# Side-chain edits at the interface between a nanobody and a GIY-YIG protein

A tryptophan on a helix near the N terminus is the most distinctive residue of the site studied here, which also includes glutamates, tyrosines and several aliphatic side chains. The target was a GIY-YIG domain-containing protein from Eubacteriales, possibly a single domain of it, and the binder was a 124-residue nanobody. All structures and changes in binding were predicted by computation, and none was observed experimentally.

Target sequence: MGSRNEIRAEKEWEDMNYTYILKCSDETLYTGWTNDLEKRINAHNAGKGAKYTKNRRPVELAYYEEFATKEEAMSREYAIKQLTRRKKEELIKKGHPGIQFGT

Starting nanobody: QVQLQESGGGLVQAGGSLRLSCTTSGFTTIILLMSWFRQAPGEEREFVGAITWIRGRTDYADSVKGRFTISRDNAKNTFYLQMNSLKTEDTAVYYCAKSRNLGLLRRPEEYDYWGQGTQVTVSS

In silico complex, binder last:
């Protein structure tokens, strides 16, 4: 029975919601939310993600936060969108201390 | 400077084990997909296995399943390839590679950063 319980636990983790920041090819930052981070990033790079990122590909993930609910992720997305570029960079640095912004 | 550096290669007898490391530095973004490839002289690069960041999902070539394991240490920005029950046909230069796209991709052209490689030689 342990394998079935392990499978259900993995499935519960896959139901998470994400607020994320992308770094675009022009070095601008894009904030979004999704329930499937891998699929969303692939969509952005395929030109099927958002109008803003379509002409700024390739994009790369710079930051994310996980939430149990869609409402939490959407609320956090709104909050992050209100931040200045510098504040977003501080958030990214604190979330991933090994990441350094060059030049 | 974005860098991928493999280490841990060497000479080992068949049936032995090695652990390769791929240390990453200089990235300003999260490495979402890291893969190991290998290349014997005169051959094309062959997929060995991959691991994703978010869920730690792994994918392995049939030739290494059950013998090789990929893992990561996020605190050290390092990915590992544990190779057990090594065979002479595992002799190759091993490369780690990073893709900006997510998913378990087995084609070398889908990867945009590569390490310099580390030699693994398995003797009989």
């Amino acid at each position: 029975m342990g394998s079935r319980n392990e499978i259900r636990a993995e499935k519960e983790w896959e139901d998470m919601n994400y607020t994320y920041i992308l770094k675009c090819s022009d070095e601008t930052l894009y904030t979004g939310w999704t329930n499937d981070l891998e699929k969303r990033i692939n969509a952005h790079n395929a030109g099927k993600g958002a109008k803003y990122t379509k002409n700024r590909r390739p994009v790369e993930l710079a930051y994310y936060e996980e939430f149990a609910t869609k409402e939490e992720a959407m609320s956090r997305e709104y909050a992050i969108k209100q931040l200045t570029r510098r504040k977003k960079e501080e958030l990214i640095k604190k979330g991933h201390p090994g990441i350094q912004f060059g030049t | 400077q974005v860098q991928l550096q493999e280490s841990g290669g060497g000479l080992v007898q068949a049936g032995g084990s090695l652990r390769l490391s791929c240390t990453t530095s200089g990235f300003t973004t999260i490495i979402l997909l890291m893969s190991w490839f290998r290349q014997a002289p005169g051959e094309e690069r062959e997929f060995v296995g991959a691991i994703t960041w978010i869920r730690g999902r792994t994918d392995y070539a049939d030739s290494v399943k059950g013998r090789f394991t990929i893992s990561r240490d996020n605190a050290k920005n390092t990915f590992y390839l544990q190779m057990n029950s090594l065979k002479t046909e595992d002799t190759a230069v091993y490369y780690c590679a990073k893709s900006r796209n997510l998913g378990l991709l087995r084609r070398p052209e889908e990867y945009d950063y590569w390490g310099q490689g580390t030699q693994v030689t398995v003797s009989s």

Numbering runs sequentially along each chain and follows no antibody scheme. Initially, the nanobody's CDR1 loop lay against the target strand from Glu60 to Tyr64, CDR2 reached target Trp13, Tyr18 and Leu37, and CDR3 met target Glu60 and the helix bearing Glu38 and Asn42. Every edit was made in the nanobody, and each design was built from and compared with the running best.

## Ile54Arg, Arg57Lys and Asn101Thr

Combining Ile54Arg and Arg57Lys in CDR2 with Asn101Thr in CDR3 made predicted affinity far lower. Ile54 had rested against target Tyr18, Leu37 and Tyr64, Asn101 had hydrogen-bonded to target Asn45, and Arg57 had no stable partner. The variant could not be placed reliably. A charge in the hydrophobic patch around Ile54 is a plausible cause, although that edit was not isolated.

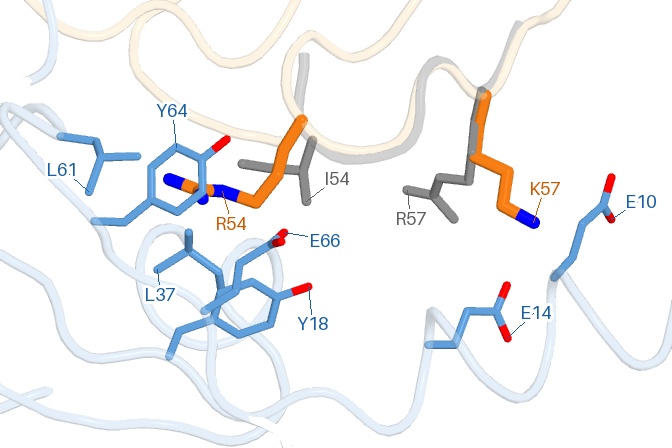
Ile54Arg and Arg57Lys are overlaid on the earlier pose near target Tyr18, Leu37 and Tyr64, with old side chains gray, new ones orange and target residues blue. Each close-up shows one of several predicted models, with close polar atoms joined by dashes; the discussion ignores those that don't recur across predictions.

## Ile30Arg

With Ile30Arg in CDR1, predicted affinity decreased. Ile30 had formed a main-chain hydrogen bond with target Leu61 and nestled against Leu61 through Tyr64 and His96. No dependable complex emerged with arginine, which was probably too long and polar for that surface.

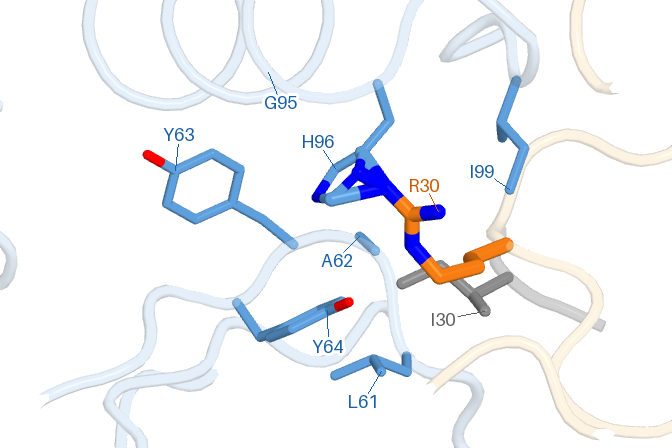
Ile30Arg is shown beside target Leu61, Tyr64 and His96.

## Phe27Tyr and Arg55Ala

Computed binding went down when Phe27Tyr in CDR1 accompanied Arg55Ala in CDR2. Phe27 had only grazed the target loop from Gly98 to Gln100, whereas Arg55 had lain against target Trp13 and hydrogen-bonded to its backbone. Alanine lacks that reach, but the variant's arrangement was uncertain and either edit may have contributed.

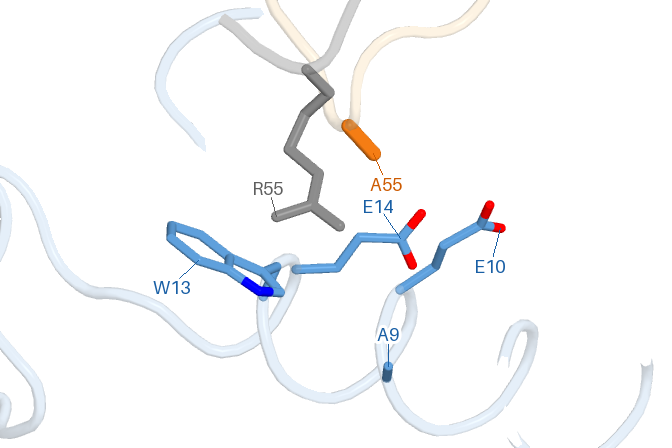
Arg55Ala is overlaid on the earlier pose near target Trp13 and Glu14.

## Thr28Tyr, Ile30Val and Leu32Phe

The CDR1 edits Thr28Tyr, Ile30Val and Leu32Phe left predicted binding essentially unchanged and were not kept. Position 28 traded a hydrogen bond to target Lys23 for packing against Lys23 and Ile92. Val30 touched target Ala62, His96 and Ile99 but lacked the main-chain bond to Leu61, while Phe32 kept target Leu61 and exchanged Ile41 for Tyr64. Elsewhere, nanobody Tyr113 gained a hydrogen bond to target Glu60, and Thr29 lost touch with target Leu61. Gains and losses apparently balanced.

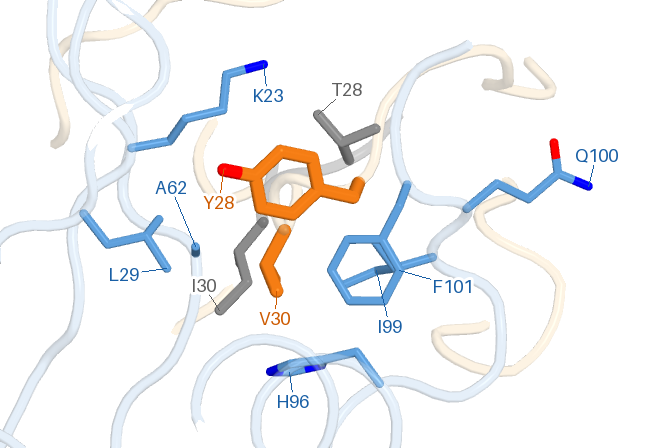
Ile30Val and Thr28Tyr are shown with target Lys23, Ala62, His96 and Ile99.

## Ile30Asn, Arg55Val and Leu102Thr

Together, Ile30Asn, Arg55Val and Leu102Thr were expected to reduce affinity. Leu102 in CDR3 had leaned on target Glu38, with its backbone hydrogen-bonded to Asn42. The edits made two aliphatic side chains polar and removed the arginine beside target Trp13. Any of these could have mattered, and the new contacts were unresolved.

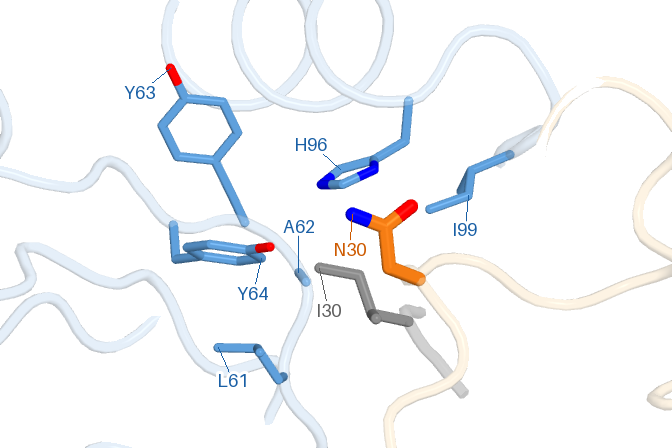
Ile30Asn is overlaid on the earlier pose beside target Leu61, Tyr64 and His96.

## Arg100Asn

Predicted affinity stayed about the same with Arg100Asn in CDR3, and the starting design remained the running best. Arginine had lain against target Pro58 and Glu60, while asparagine only brushed Glu60. The long, positive side chain therefore seemed dispensable, despite its acidic neighbor.

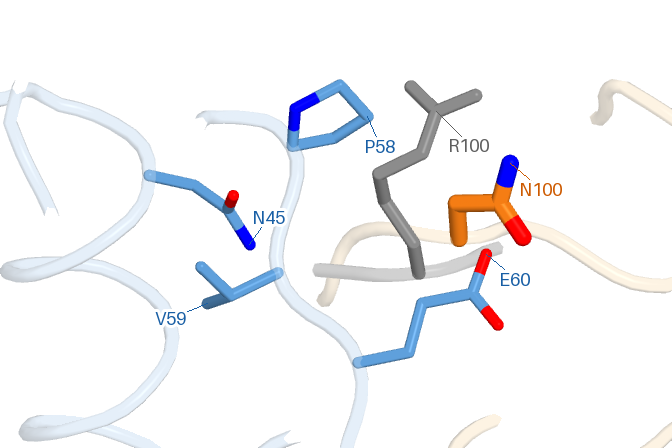
Arg100Asn is shown near target Pro58 and Glu60.

## Ile30Val, Arg55His and Asn101Leu

The design carrying Ile30Val, Arg55His and Asn101Leu had lower predicted affinity. It altered the partners of target Leu61, Trp13 and Asn45, respectively, and yielded no trustworthy complex. Valine had been tolerated at position 30 in another combination, so suspicion fell more on the other edits, without separating them.

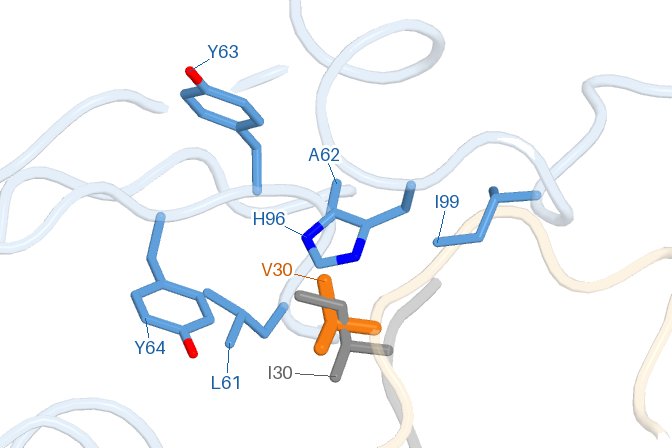
Ile30Val is shown with target Leu61, Ala62 and His96.

## Thr29Phe

Thr29Phe in CDR1 reduced predicted binding. Threonine had fitted among target Lys23, Glu60 and Leu61 and hydrogen-bonded to Glu60. The variant's placement was unclear, but a bulky ring with no hydroxyl plausibly suited this partly charged niche poorly.

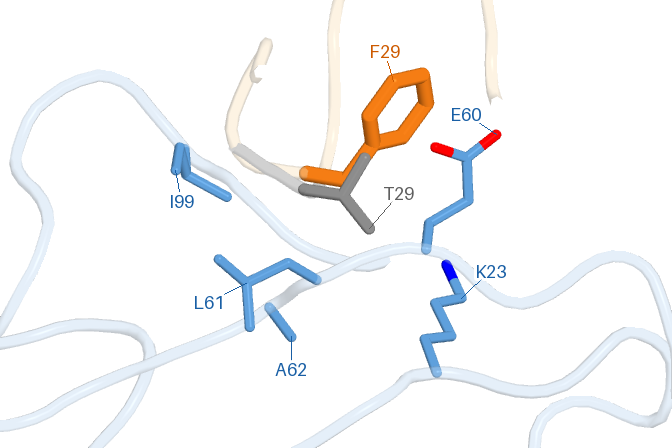
Thr29Phe is shown among target Lys23, Glu60 and Leu61.

## Thr29Ile and Arg55Trp

Pairing Thr29Ile with Arg55Trp lowered predicted affinity. The original residues had hydrogen-bonded to target Glu60 and the Trp13 backbone, respectively. More hydrophobic replacements may have been unable to make up for those bonds, though no reliable structure was available to confirm this.

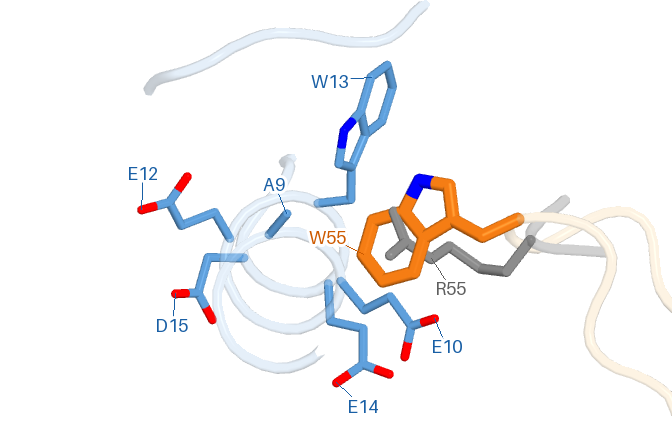
Arg55Trp is overlaid on the earlier pose near target Glu10, Trp13 and Glu14.

## Arg55Ile

On its own, Arg55Ile made computed binding go down. The new contacts could not be assigned, but the single edit showed that this position mattered to the prediction. Arginine can lie along target Trp13 while donating a hydrogen bond, and isoleucine presumably lacked the necessary length and polarity.

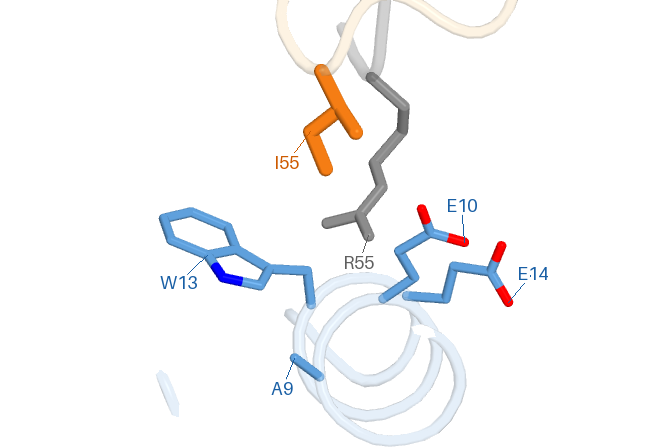
Arg55Ile is overlaid on the earlier pose beside target Trp13.

## Ile30His

Predicted affinity was lower with Ile30His. The fit of isoleucine between the target strand and His96 gave way to an ill-defined complex. As with arginine and asparagine, the result suggested that polar side chains were a poor match here.

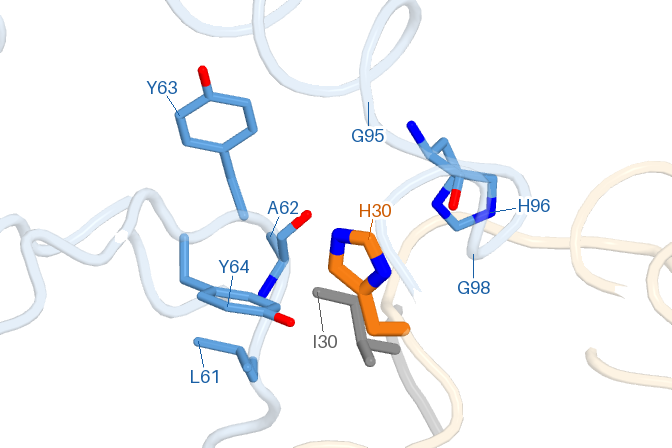
Ile30His is shown with target Leu61, Tyr64 and His96.

## Leu32Lys

Leu32Lys caused a large decrease in predicted affinity. Leucine had covered target Ile41 and Leu61, and the lysine variant found no convincing placement. Burying a charge against these aliphatic residues was the likely cost, consistent with the earlier tolerance of nonpolar phenylalanine.

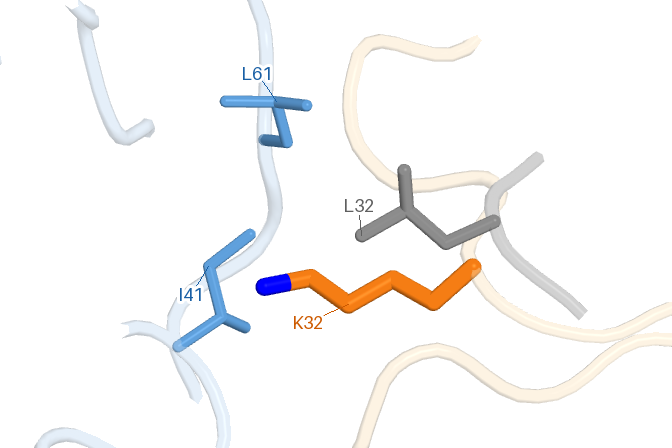
Leu32Lys is overlaid on the earlier pose against target Ile41 and Leu61.

## Trp53Arg, Arg100Ser and Leu102Val

Predicted affinity increased with Trp53Arg, Arg100Ser and Leu102Val, and this design became the running best. In CDR2, Trp53 had rested on target Tyr64, which arginine scarcely reached. Ser100 stayed against target Glu60 and added a hydrogen bond to it, while Val102 kept the contact with target Glu38 without the backbone bond to Asn42. A small hydroxyl suits a neighboring carboxylate and may have helped, but no edit could be credited individually.

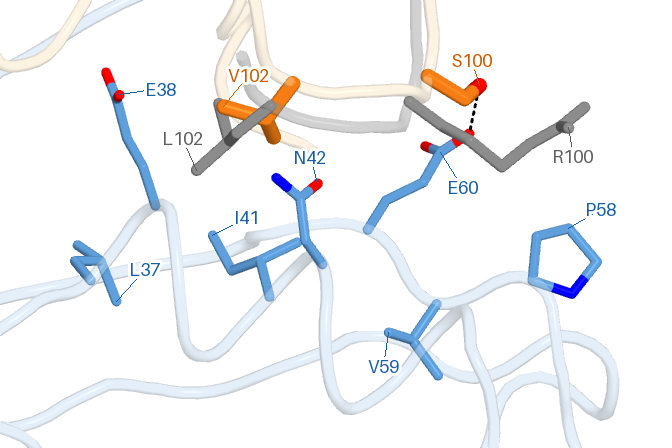
Leu102Val and Arg100Ser are shown with target Glu38, Asn42 and Glu60.

## Ile31Pro and Asn101Leu

Adding Ile31Pro in CDR1 and Asn101Leu in CDR3 improved predicted binding, and both were carried forward. Neither position had a persistent target contact in the preceding running best or in this design. Elsewhere, Ile30 gained contact with target Ile99, Val102 with target Asn42, and framework Asn77 hydrogen-bonded to the backbone of target Pro97. The effect was probably indirect, perhaps through loop shape, since proline restricts the backbone.

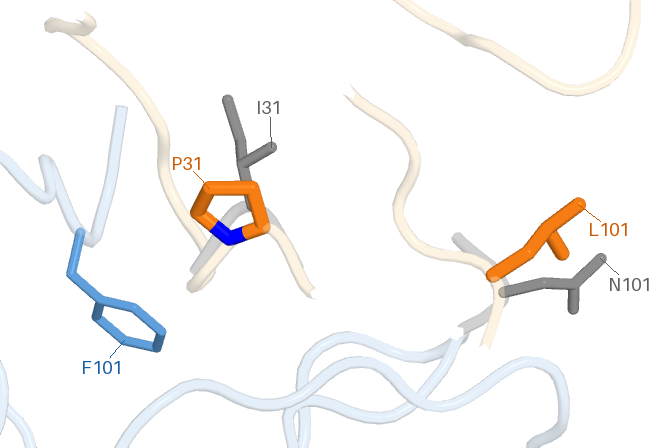
Asn101Leu and Ile31Pro are shown with target Phe101.

## Thr29Ile and Arg55His

Computed binding went down sharply with Thr29Ile and Arg55His. In the running best, Thr29 still hydrogen-bonded to target Glu60, and Arg55 lay against target Trp13, now without the backbone bond. The variant had no well-defined arrangement, and disturbing either site could explain the loss.

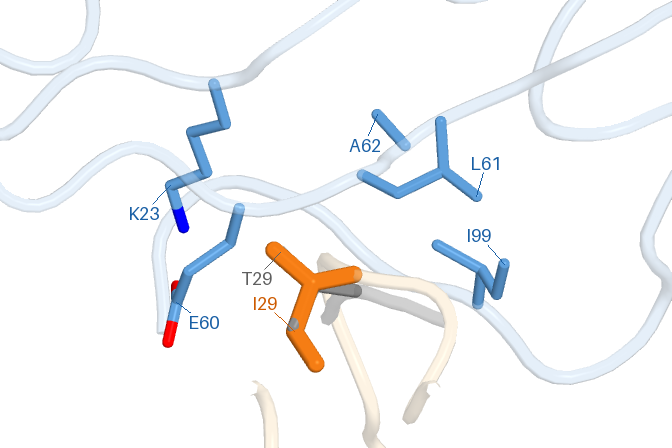
Thr29Ile is shown beside target Lys23, Glu60 and Leu61.

## Arg55Met, Gly56Tyr and Arg57Tyr

The adjacent CDR2 edits Arg55Met, Gly56Tyr and Arg57Tyr were expected to reduce affinity greatly. Arg57 had by now formed a salt bridge with target Glu38, which tyrosine cannot reproduce, and Arg55 had flanked target Trp13. Removing both positive charges near an acidic surface may have been costly, although the resulting geometry was uncertain.

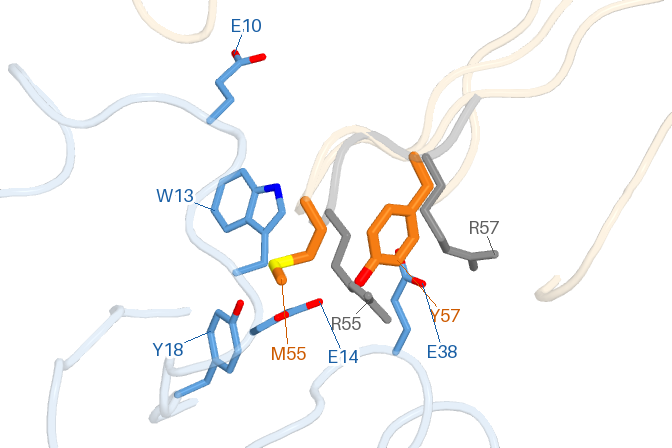
Arg57Tyr and Arg55Met are overlaid on the earlier pose near target Trp13, Glu14 and Glu38.

## Gly56Ser

Gly56Ser gave higher predicted affinity and a new running best. Neither glycine nor serine engaged the target steadily, and the hydrogen bond from nanobody Asn77 to target Pro97 disappeared. The contacts did not explain the gain, though serine may have made CDR2 less flexible.

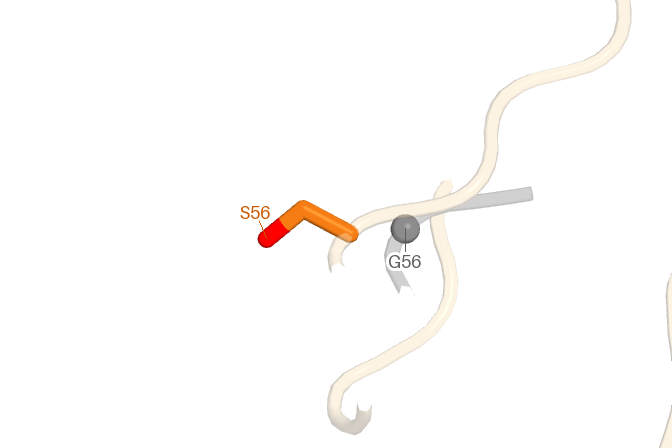
Gly56Ser is shown with no target residue close enough to be drawn.

## Thr29Ile, Ile54Leu and Val102Phe

Predicted binding was greatly reduced by Thr29Ile, Ile54Leu and Val102Phe. Ile54 had sat against target Tyr18, Leu37 and Glu38, and Val102 against target Glu38, Ile41 and Asn42. Altered shape and added bulk may have crowded this helix while position 29 lost its hydroxyl, but the complex was too uncertain to tell.

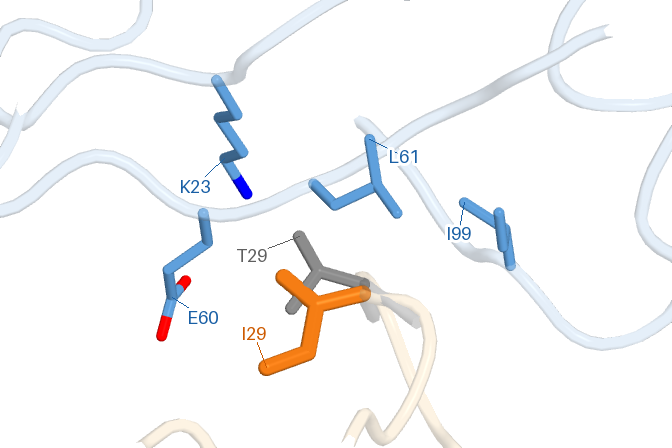
Thr29Ile is shown with target Lys23, Glu60, Leu61 and Ile99.

## Phe27Ser, Arg55Phe and Val102Gln

With Phe27Ser, Arg55Phe and Val102Gln, predicted affinity was much lower. Phe27 had come to rest on target Ile99, with a main-chain hydrogen bond to Gln100. The edits removed that ring, replaced the arginine at target Trp13 and put a longer, polar residue where valine had met target Ile41. No credible placement resulted, and their contributions could not be separated.

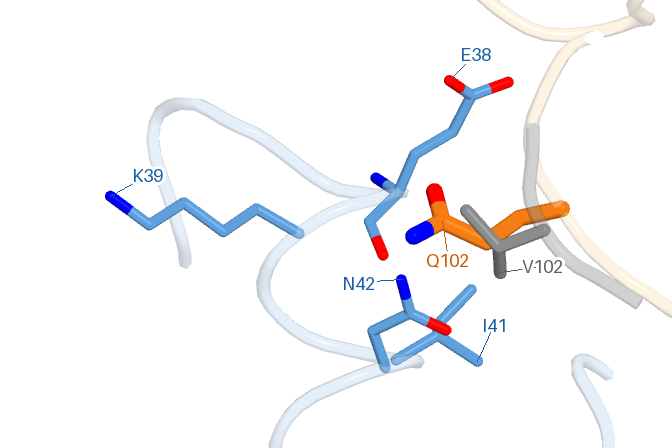
Val102Gln is overlaid on the earlier pose near target Glu38, Ile41 and Asn42.

## The edits carried forward and what the predictions favor

The best design overall was the one completed by Gly56Ser, which also carried Ile31Pro, Trp53Arg, Arg100Ser, Asn101Leu and Leu102Val. Its predicted affinity was far higher than that of the starting nanobody, and its interface was modelled with moderate confidence. In that model Arg53 hydrogen-bonded to target His96, while Ser100 no longer made a steady contact with target Glu60.

Final nanobody: QVQLQESGGGLVQAGGSLRLSCTTSGFTTIPLLMSWFRQAPGEEREFVGAITRIRSRTDYADSVKGRFTISRDNAKNTFYLQMNSLKTEDTAVYYCAKSSLVGLLRRPEEYDYWGQGTQVTVSS

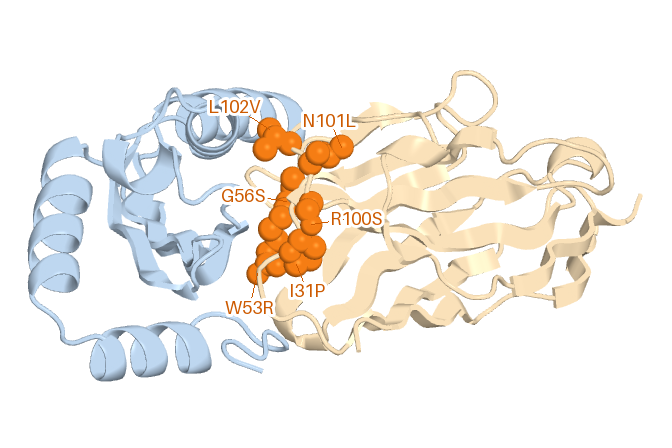
The whole final complex is shown with the target pale blue, the nanobody pale orange and the side chains that differ from the start as orange spheres.

The predictions favor a nonpolar center built on CDR1. Ile30 paired with the backbone of target Leu61 and covered the adjoining strand, Leu32 covered target Ile41 and Leu61, and Phe27 met target Ile99. Aliphatic Ile54 and Val102 extended the interface over target Tyr18 and the helix from Leu37 to Asn42, although positions 27, 54 and 102 were never edited alone.

Around this center, the predictions favor specific polar partners: a small hydroxyl at position 29 for target Glu60, arginine at 55 for target Trp13 and, less certainly, arginines at 57 and 53 for target Glu38 and His96. A short polar residue sufficed at position 100. Loop residues without target contacts also deserve attention, since Ser56 and the pairing of Pro31 with Leu101 each raised predicted affinity. The predictions argue against charged or polar side chains at positions 30 and 32, larger hydrophobic ones at 29, and replacement of Arg55, which came with lower predicted affinity in every design that included it.